# Editing a nanobody against an Imm6 family immunity protein

The surface covered by this nanobody consists of several helical stretches and their adjoining loops on an Imm6 family immunity protein from an unclassified Paenibacillus. All structures and binding effects described here are computed, and none is measured.

Target sequence: MKEWEYTELTGCKVNDWSILPINKKIIFYLGLSEFIVQSFSDNNFFEDARNALDICWRWLETKIPAGDEIYALLDDGTEFGGLFIKMQMDEHEENEARWDCIVDAVSFVNKQAYILEGARYLPAPIENVDEDLIIHFLDRFHSINPENKNIVADFFGYILNTDIYTKEDMVTYFNK

Starting nanobody: EVQLVESGGGLVQAGGSLRLSCVASGITVEEAYLAWYRQPPGNERDWVATIWQDTLRYADSVKGRFTVSRDNAKNTLYLQMNSLEPEDTATYYCWDWEYDIWGQGTLVTVSS

Predicted structure:
């Protein structure tokens, strides 16, 4: 995805994303994921997504739990454990892009947890997290609803101009 | 603009001690997630230690010998290095996670 495509998708210049502090990048991913989770079609796996997002918010605030514990939210090594499998088991096709966004957000936080721990070896899905993750996230986010482009632009502007750091601040922002 | 400036490196004999300083501007050391890294000659950067609020973490290779602290009034992060070994020879860097900013580094040489 080229710089001009990135800028158009986010309503911002690529350079603005690149210079955003990591905590604000995490808030961007998690905040938009809070918006997404409000519109999940009924399914048996909502509680798993809710738990994963809550653990990521806790990590942002406290830097706990460790990277391996966050990764277990995505893949715990069991046949039916983790969001990677559960998103495929969700029978609602309209949730597919929502799952993609949530998994991207959790993966970004997981990468940061491993980085802060000085980990030398990361699970391959997390090791492969790179600068293109935001482009994938926004493509999936926009595919859910055409109006989502406006939501992204407004939220990015909000993040740039405020020091919001909690889930409760996102609940306030999206429910006003 | 966020800047980190390390100092305090030099030549020291094995068994000796040094204290490194990292002076920050543009961020508040008290609130920051900060780390020390080192790069031995011809090698990759290795994590040394991290400080976040009251939480301190150390690499196994330096536990018990190195101590991280900060002086909030001077906006400065410290690395106290004791019982230095030739394997501790490296350029030491201060790093801020939030902004992904590195200092220029300070060289520590431990002679046998």

Numbering runs sequentially along each chain rather than by an antibody scheme. On the target, the site includes Pro21 to Asn23, Ile26, Trp59 to Lys63, Gln112, Ile115 to Gly118, and Arg120. Each candidate is built on the incumbent, the best design so far, and compared with it.

## Trp97Leu

In the nanobody's CDR3, Trp97 packs against target Ile22, Ile26, Trp59, Lys63, Gln112 and Leu116, and hydrogen-bonds to Gln112. Incorporating Trp97Leu is predicted to reduce affinity, and the incumbent stands. The candidate cannot be placed with confidence, but leucine probably lacks the breadth to span this largely hydrophobic patch, and its side chain cannot hydrogen-bond.

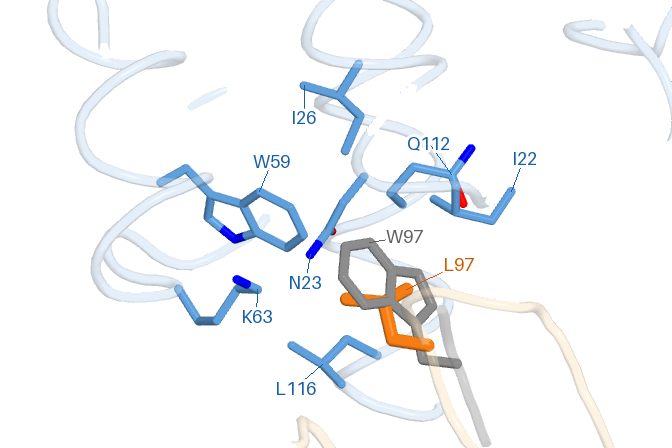
Trp97Leu beside target Ile22, Trp59, Gln112 and Leu116, with the old side chain gray, the new one orange and target residues blue. In every panel, a dashed line is a polar contact in that particular model; a bond that most other predictions lack is treated as absent in the text.

## Tyr33Val

Tyr33, in CDR1, rests against target Lys63 and Leu116. As far as predicted binding goes, Tyr33Val is highly beneficial, and this candidate becomes the incumbent. Valine touches only Leu116, while the nanobody's Trp47 gains contact with target Glu117 and its Thr50 hydrogen-bonds to the Leu116 backbone. Removing the bulky ring may let these neighbours settle closer.

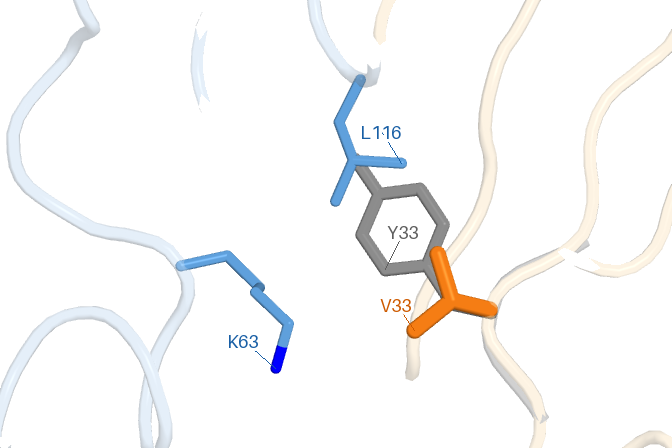
Tyr33Val with target Lys63 and Leu116.

## Trp95Gln

Trp95 of CDR3 covers target Ile115 and Leu116. Due to Trp95Gln, the modelled interaction is severely undermined, so tryptophan stays. Glutamine makes no lasting contact, and the nanobody's Trp97 loses its contact with target Asn23. A flexible amide is probably a poor substitute for a broad ring over aliphatic side chains.

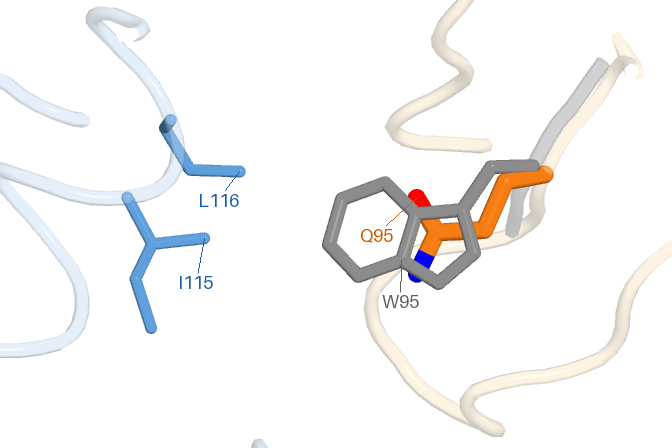
Trp95Gln with target Ile115 and Leu116.

## Trp97Tyr

In the incumbent, Trp97 holds its original contacts and also reaches target Asn23. Judged against that design, Trp97Tyr confers greatly diminished predicted binding and is discarded. Tyrosine keeps the Gln112 hydrogen bond but packs only against Ile22 and Leu116, although the nanobody's Glu98 gains contact with target Pro21. An aromatic ring and a hydrogen bond thus appear insufficient without the indole's full coverage.

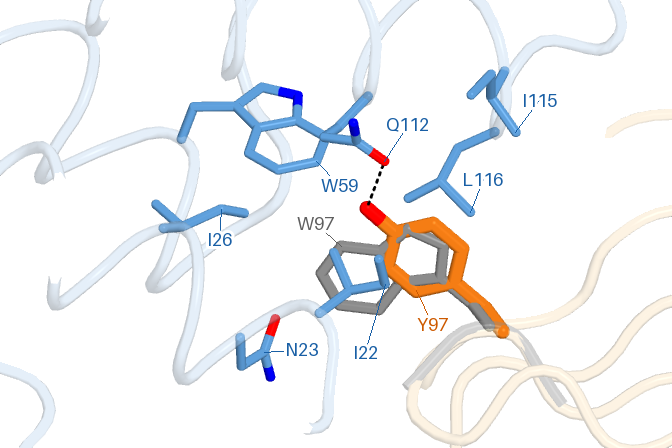
Trp97Tyr with target Ile22, Ile26, Trp59, Gln112 and Leu116.

## Trp97Gly

This edit removes the side chain lying between target Ile22, Trp59 and Leu116. In silico, Trp97Gly should lower affinity, and it is not retained. The nanobody adopts a different pose, in which glycine merely grazes target Ile115, suggesting that the indole helps fix the binding orientation.

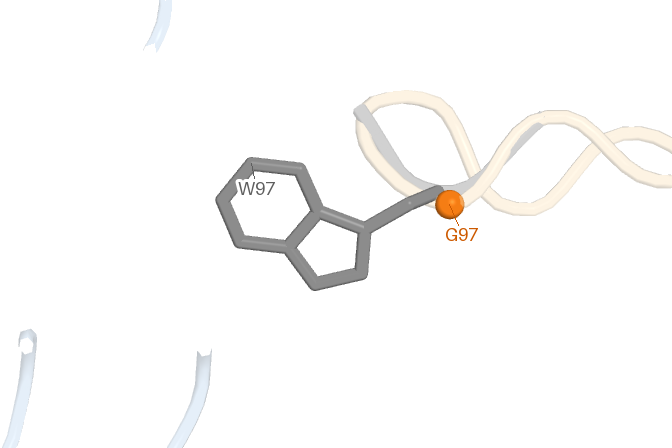
Trp97Gly, with the old binder laid onto the new pose and no target residue near enough to draw.

## Tyr99Asn

Tyr99, in CDR3, leans on target Pro21. The thing to know about Tyr99Asn is that it weakens the predicted interaction, leaving the incumbent in place. Asparagine scarcely reaches the proline, and the nanobody's Glu98 loses its hydrogen bond to the target Asn23 side chain. The cost may lie partly in disturbing that neighbour.

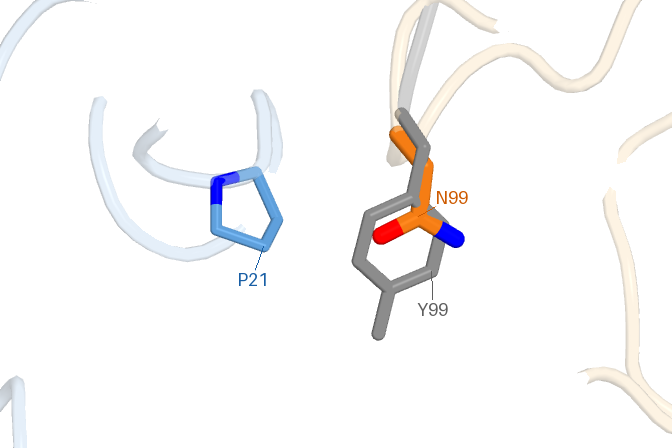
Tyr99Asn with target Pro21.

## Arg57Lys and Glu98Asp

Arg57 of CDR2 packs against target Glu117. Glu98 of CDR3 pairs backbone to backbone with target Ile22, and both touches and hydrogen-bonds to Asn23. Incorporating Arg57Lys and Glu98Asp is expected to boost affinity, and both are carried forward.

Lys57 adds a salt bridge to Glu117 and a hydrogen bond to the target Lys63 backbone. Asp98 keeps the Ile22 pairing, packs against Pro21 and Asn23, and bonds to the Asn23 backbone. The nanobody's Trp52 and Thr55 gain bonds to the backbone of target Glu61 and Thr62 respectively, and its Thr50 now packs against Leu116. Shorter side chains of unchanged charge may allow a closer fit, but neither edit can be credited alone.

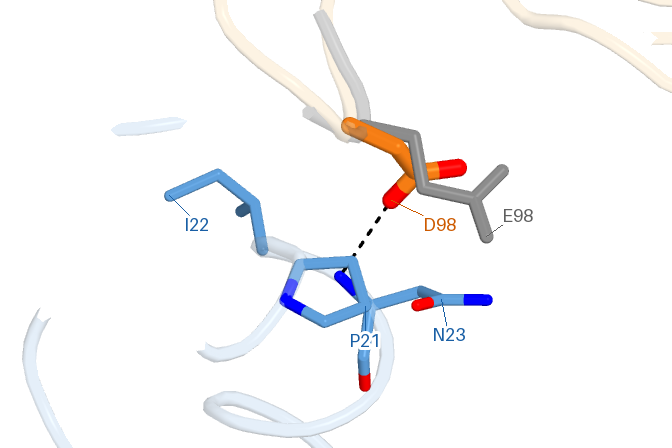
Glu98Asp with target Pro21, Ile22 and Asn23.

## Thr50Ser and Tyr99Arg

Thr50, in CDR2, packs against target Leu116 and bonds to its backbone, while Tyr99 touches Pro21. For predicted binding, Thr50Ser with Tyr99Arg is highly detrimental, and neither is kept. Serine retains the bond without the packing, and arginine finds no stable partner. Asp98 gains a bond to the target Ile22 backbone, but the nanobody's Trp52, Thr55 and Lys57 lose theirs to target residues 61 to 63. Threonine's methyl group may help seat CDR2, though the edits' effects cannot be separated.

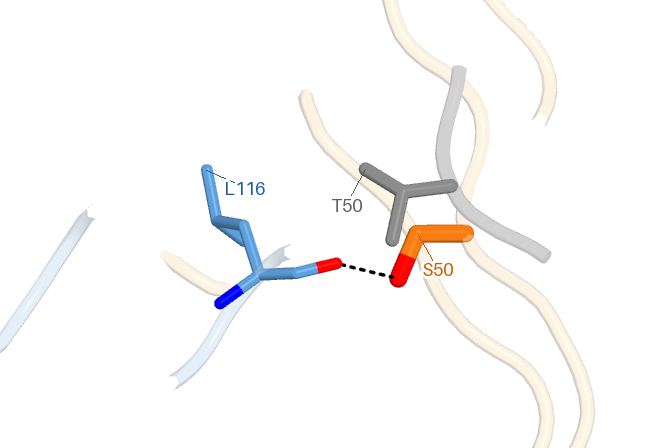
Thr50Ser with target Leu116.

## Trp52Phe

Trp52 of CDR2 lies against target Thr62 and Lys63 and bonds to the Glu61 backbone. With Trp52Phe, the computed interaction is reinforced, giving a new incumbent. Phenylalanine preserves the packing and gives up the hydrogen bond. The contacts do not explain the gain, although the smaller ring may fit more easily.

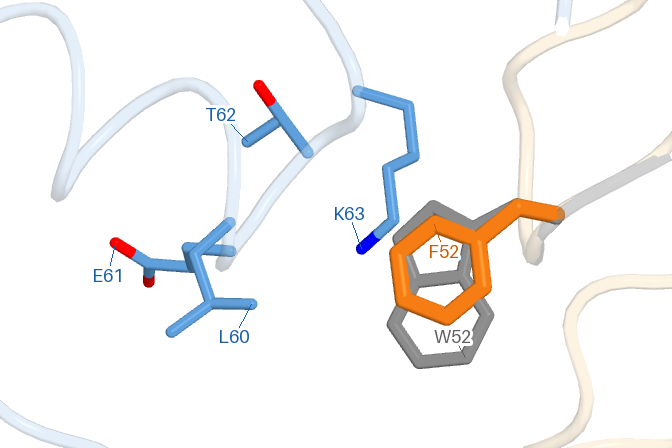
Trp52Phe with target Glu61, Thr62 and Lys63.

## Thr50Trp and Phe52Asn

Thr50 engages target Leu116, and Phe52 covers Thr62 and Lys63. Relative to the incumbent, Thr50Trp with Phe52Asn confers much poorer predicted binding, and the pair is dropped. Trp50 touches Lys63 and Leu116 without the backbone bond, while Asn52 touches Lys63 and bonds to the Thr62 backbone. The nanobody's Tyr37 gains a bond to the target Ile115 backbone, but its Trp47 leaves Leu116, and Thr55 and Lys57 lose their backbone bonds. Either added bulk or the missing phenyl ring could unsettle CDR2.

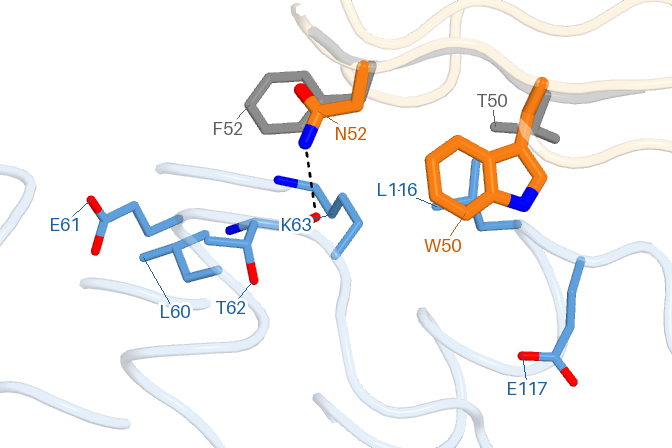
Thr50Trp and Phe52Asn with target Thr62, Lys63 and Leu116.

## Thr50Ile

This edit replaces the hydroxyl of Thr50, which bonds to the target Leu116 backbone, with a hydrocarbon group. In silico, Thr50Ile should lower affinity sharply, so threonine remains. Isoleucine still packs against Leu116, but the bond disappears, as do the backbone bonds made by Thr55 and Lys57 and the latter's packing on target Glu117. Hydrophobic contact alone seems unable to hold CDR2 in position.

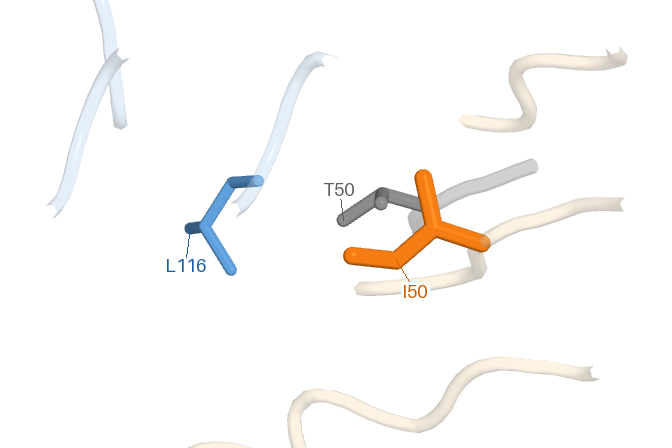
Thr50Ile with target Leu116.

## Asp98Lys and Tyr99Gln

Asp98 lies along target Pro21, Ile22 and Asn23, with Tyr99 also on Pro21. Together, Asp98Lys and Tyr99Gln weaken the modelled interaction and are set aside. Lysine keeps the Ile22 pairing and Asn23 packing but loses Pro21 and the Asn23 backbone bond, while glutamine still touches Pro21. Lysine's inability to accept a side-chain hydrogen bond may matter, although neither edit is isolated.

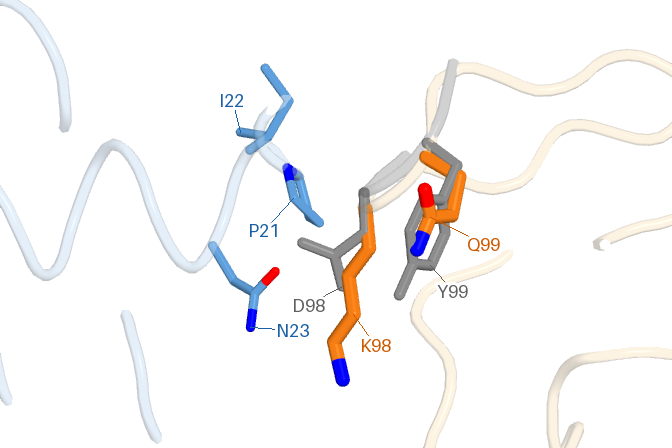
Asp98Lys and Tyr99Gln with target Pro21, Ile22 and Asn23.

## Tyr99Val

Here valine replaces the CDR3 ring that touches target Pro21. Incorporating Tyr99Val is predicted to leave affinity about the same, and the incumbent is unchanged. Valine also packs against the proline, so an aromatic ring appears unnecessary.

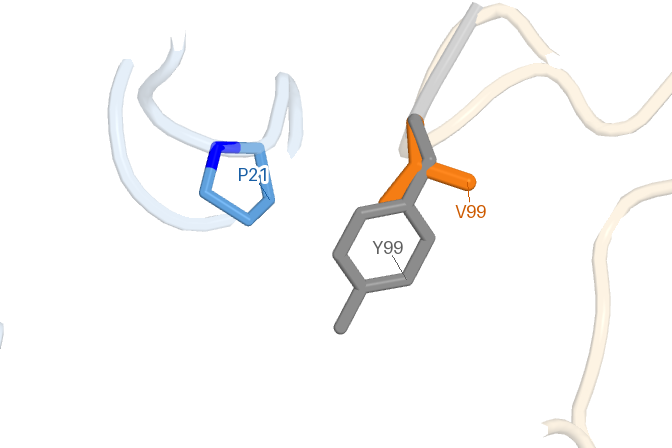
Tyr99Val with target Pro21.

## Thr50Asp and Tyr99Met

These edits alter the nanobody's contacts with target Leu116 and Pro21 respectively. Where predicted binding is concerned, Thr50Asp with Tyr99Met is strongly detrimental, and both are rejected. Each new residue touches its predecessor's partner, but Asp50 makes no backbone bond. The nanobody also loses Trp47's packing on Leu116, Thr55's bond to Thr62 and Lys57's packing on Glu117. A carboxylate beside hydrophobic Leu116 and acidic Glu117 is a plausible cause, though this candidate alone cannot establish it.

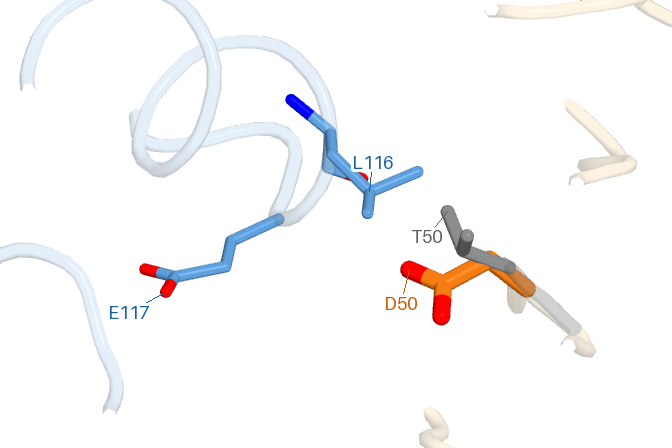
Thr50Asp with target Leu116 and Glu117.

## Asp98Asn and Tyr99Asp

Asp98 bonds to the backbone of target Ile22 and Asn23, and both it and Tyr99 touch Pro21. Under Asp98Asn and Tyr99Asp, the computed interaction is essentially undisturbed, and the incumbent holds. Asn98 makes further hydrogen bonds to Ile22 and Asn23 but leaves Pro21, which Asp99 only brushes, and Trp97 loses target Asn23. The gains may offset the losses, so position 98 need not always be charged.

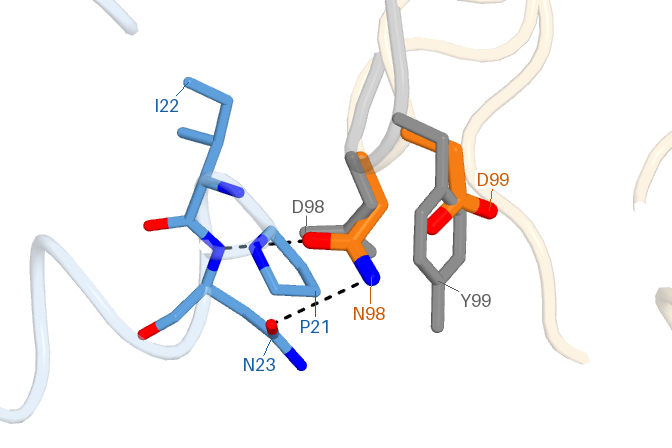
Asp98Asn and Tyr99Asp with target Pro21, Ile22 and Asn23.

## Phe52Gln and Trp95Val

Phe52 covers target Thr62 and Lys63, and Trp95 covers Ile115 and Leu116. Against the incumbent, Phe52Gln with Trp95Val confers far weaker predicted binding and goes no further. No reliable pose emerges. Losing both rings probably removes too much packing, consistent with Trp95Gln, but each edit's share is unknown.

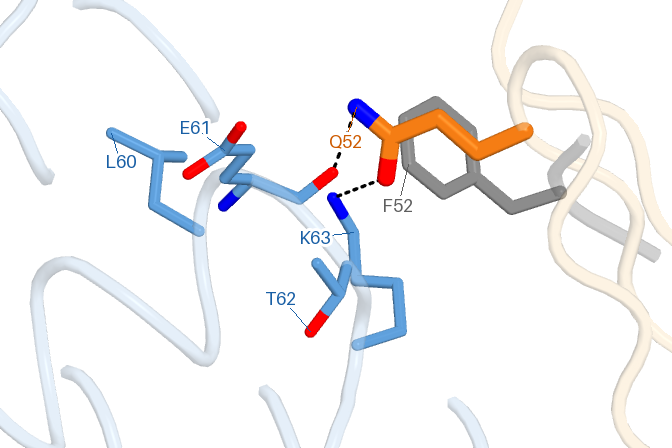
Phe52Gln with target Leu60, Glu61, Thr62 and Lys63.

## Tyr99Met

Methionine alone now replaces the tyrosine on target Pro21. In silico, Tyr99Met should not appreciably alter affinity, and tyrosine is retained. Methionine maintains the contact, although the salt bridge from framework Asp46 to target Arg120 is lost. This tolerance points to Thr50Asp as the main liability in the earlier pair.

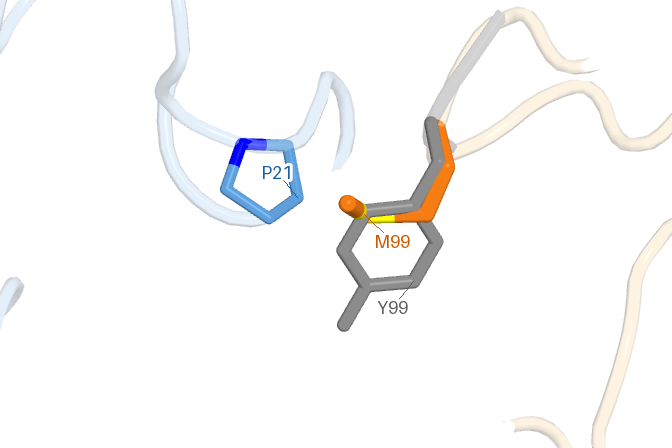
Tyr99Met with target Pro21.

## Thr50Asn

An amide side chain replaces that of Thr50, which packs against and bonds to target Leu116. The key point about Thr50Asn is that it greatly weakens the predicted interaction, so it is not adopted. Asparagine keeps both contacts, yet Trp47 leaves Leu116, Thr55 loses its bond to Thr62, and Lys57 stops packing on Glu117. Threonine's exact shape, beyond its hydrogen bond, appears to position these nanobody neighbours.

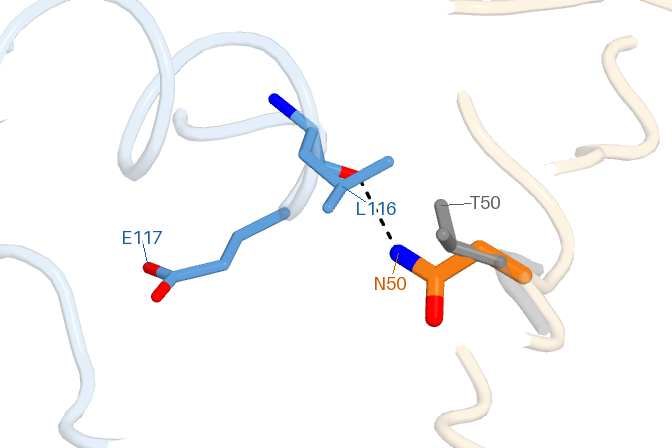
Thr50Asn with target Leu116 and Glu117.

## The final design and what the target favors

The best design combines Tyr33Val, Trp52Phe, Arg57Lys and Glu98Asp. It has a confidently modelled interface and is predicted to bind far better than the starting nanobody.

Final sequence: EVQLVESGGGLVQAGGSLRLSCVASGITVEEAVLAWYRQPPGNERDWVATIFQDTLKYADSVKGRFTVSRDNAKNTLYLQMNSLEPEDTATYYCWDWDYDIWGQGTLVTVSS

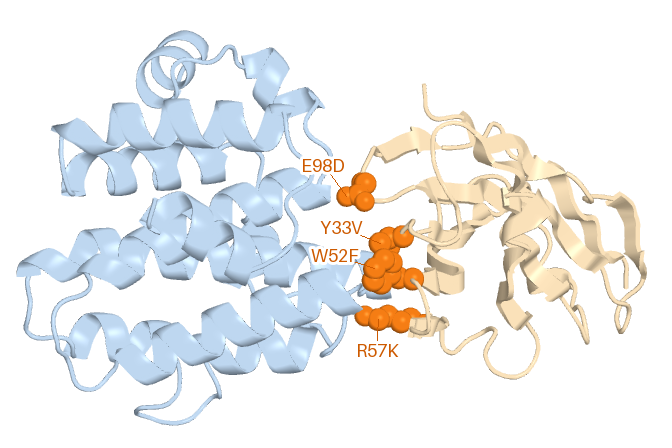
The whole final complex, with the target pale blue, the binder pale orange and the side chains that differ from the start as orange spheres.

The predictions favor a binder that surrounds target Leu116. Tryptophan at nanobody position 95 covers it and Ile115, while tryptophan at 97 extends across Ile22, Ile26 and Trp59 and bonds to Gln112. Position 33 favors compact valine over tyrosine. Position 50 favors threonine, whose small branched side chain combines packing with a backbone hydrogen bond.

Around this core, the models prefer phenylalanine at 52 against target Thr62 and Lys63, and the pairing of lysine at 57, facing Glu117, with aspartate at 98, beside Asn23. Position 99 is more permissive, accepting tyrosine, valine or methionine on Pro21, although asparagine is disfavored. The changes to avoid, on these predictions, are shrinking either CDR3 tryptophan and replacing Thr50, even with a residue that keeps its direct contacts.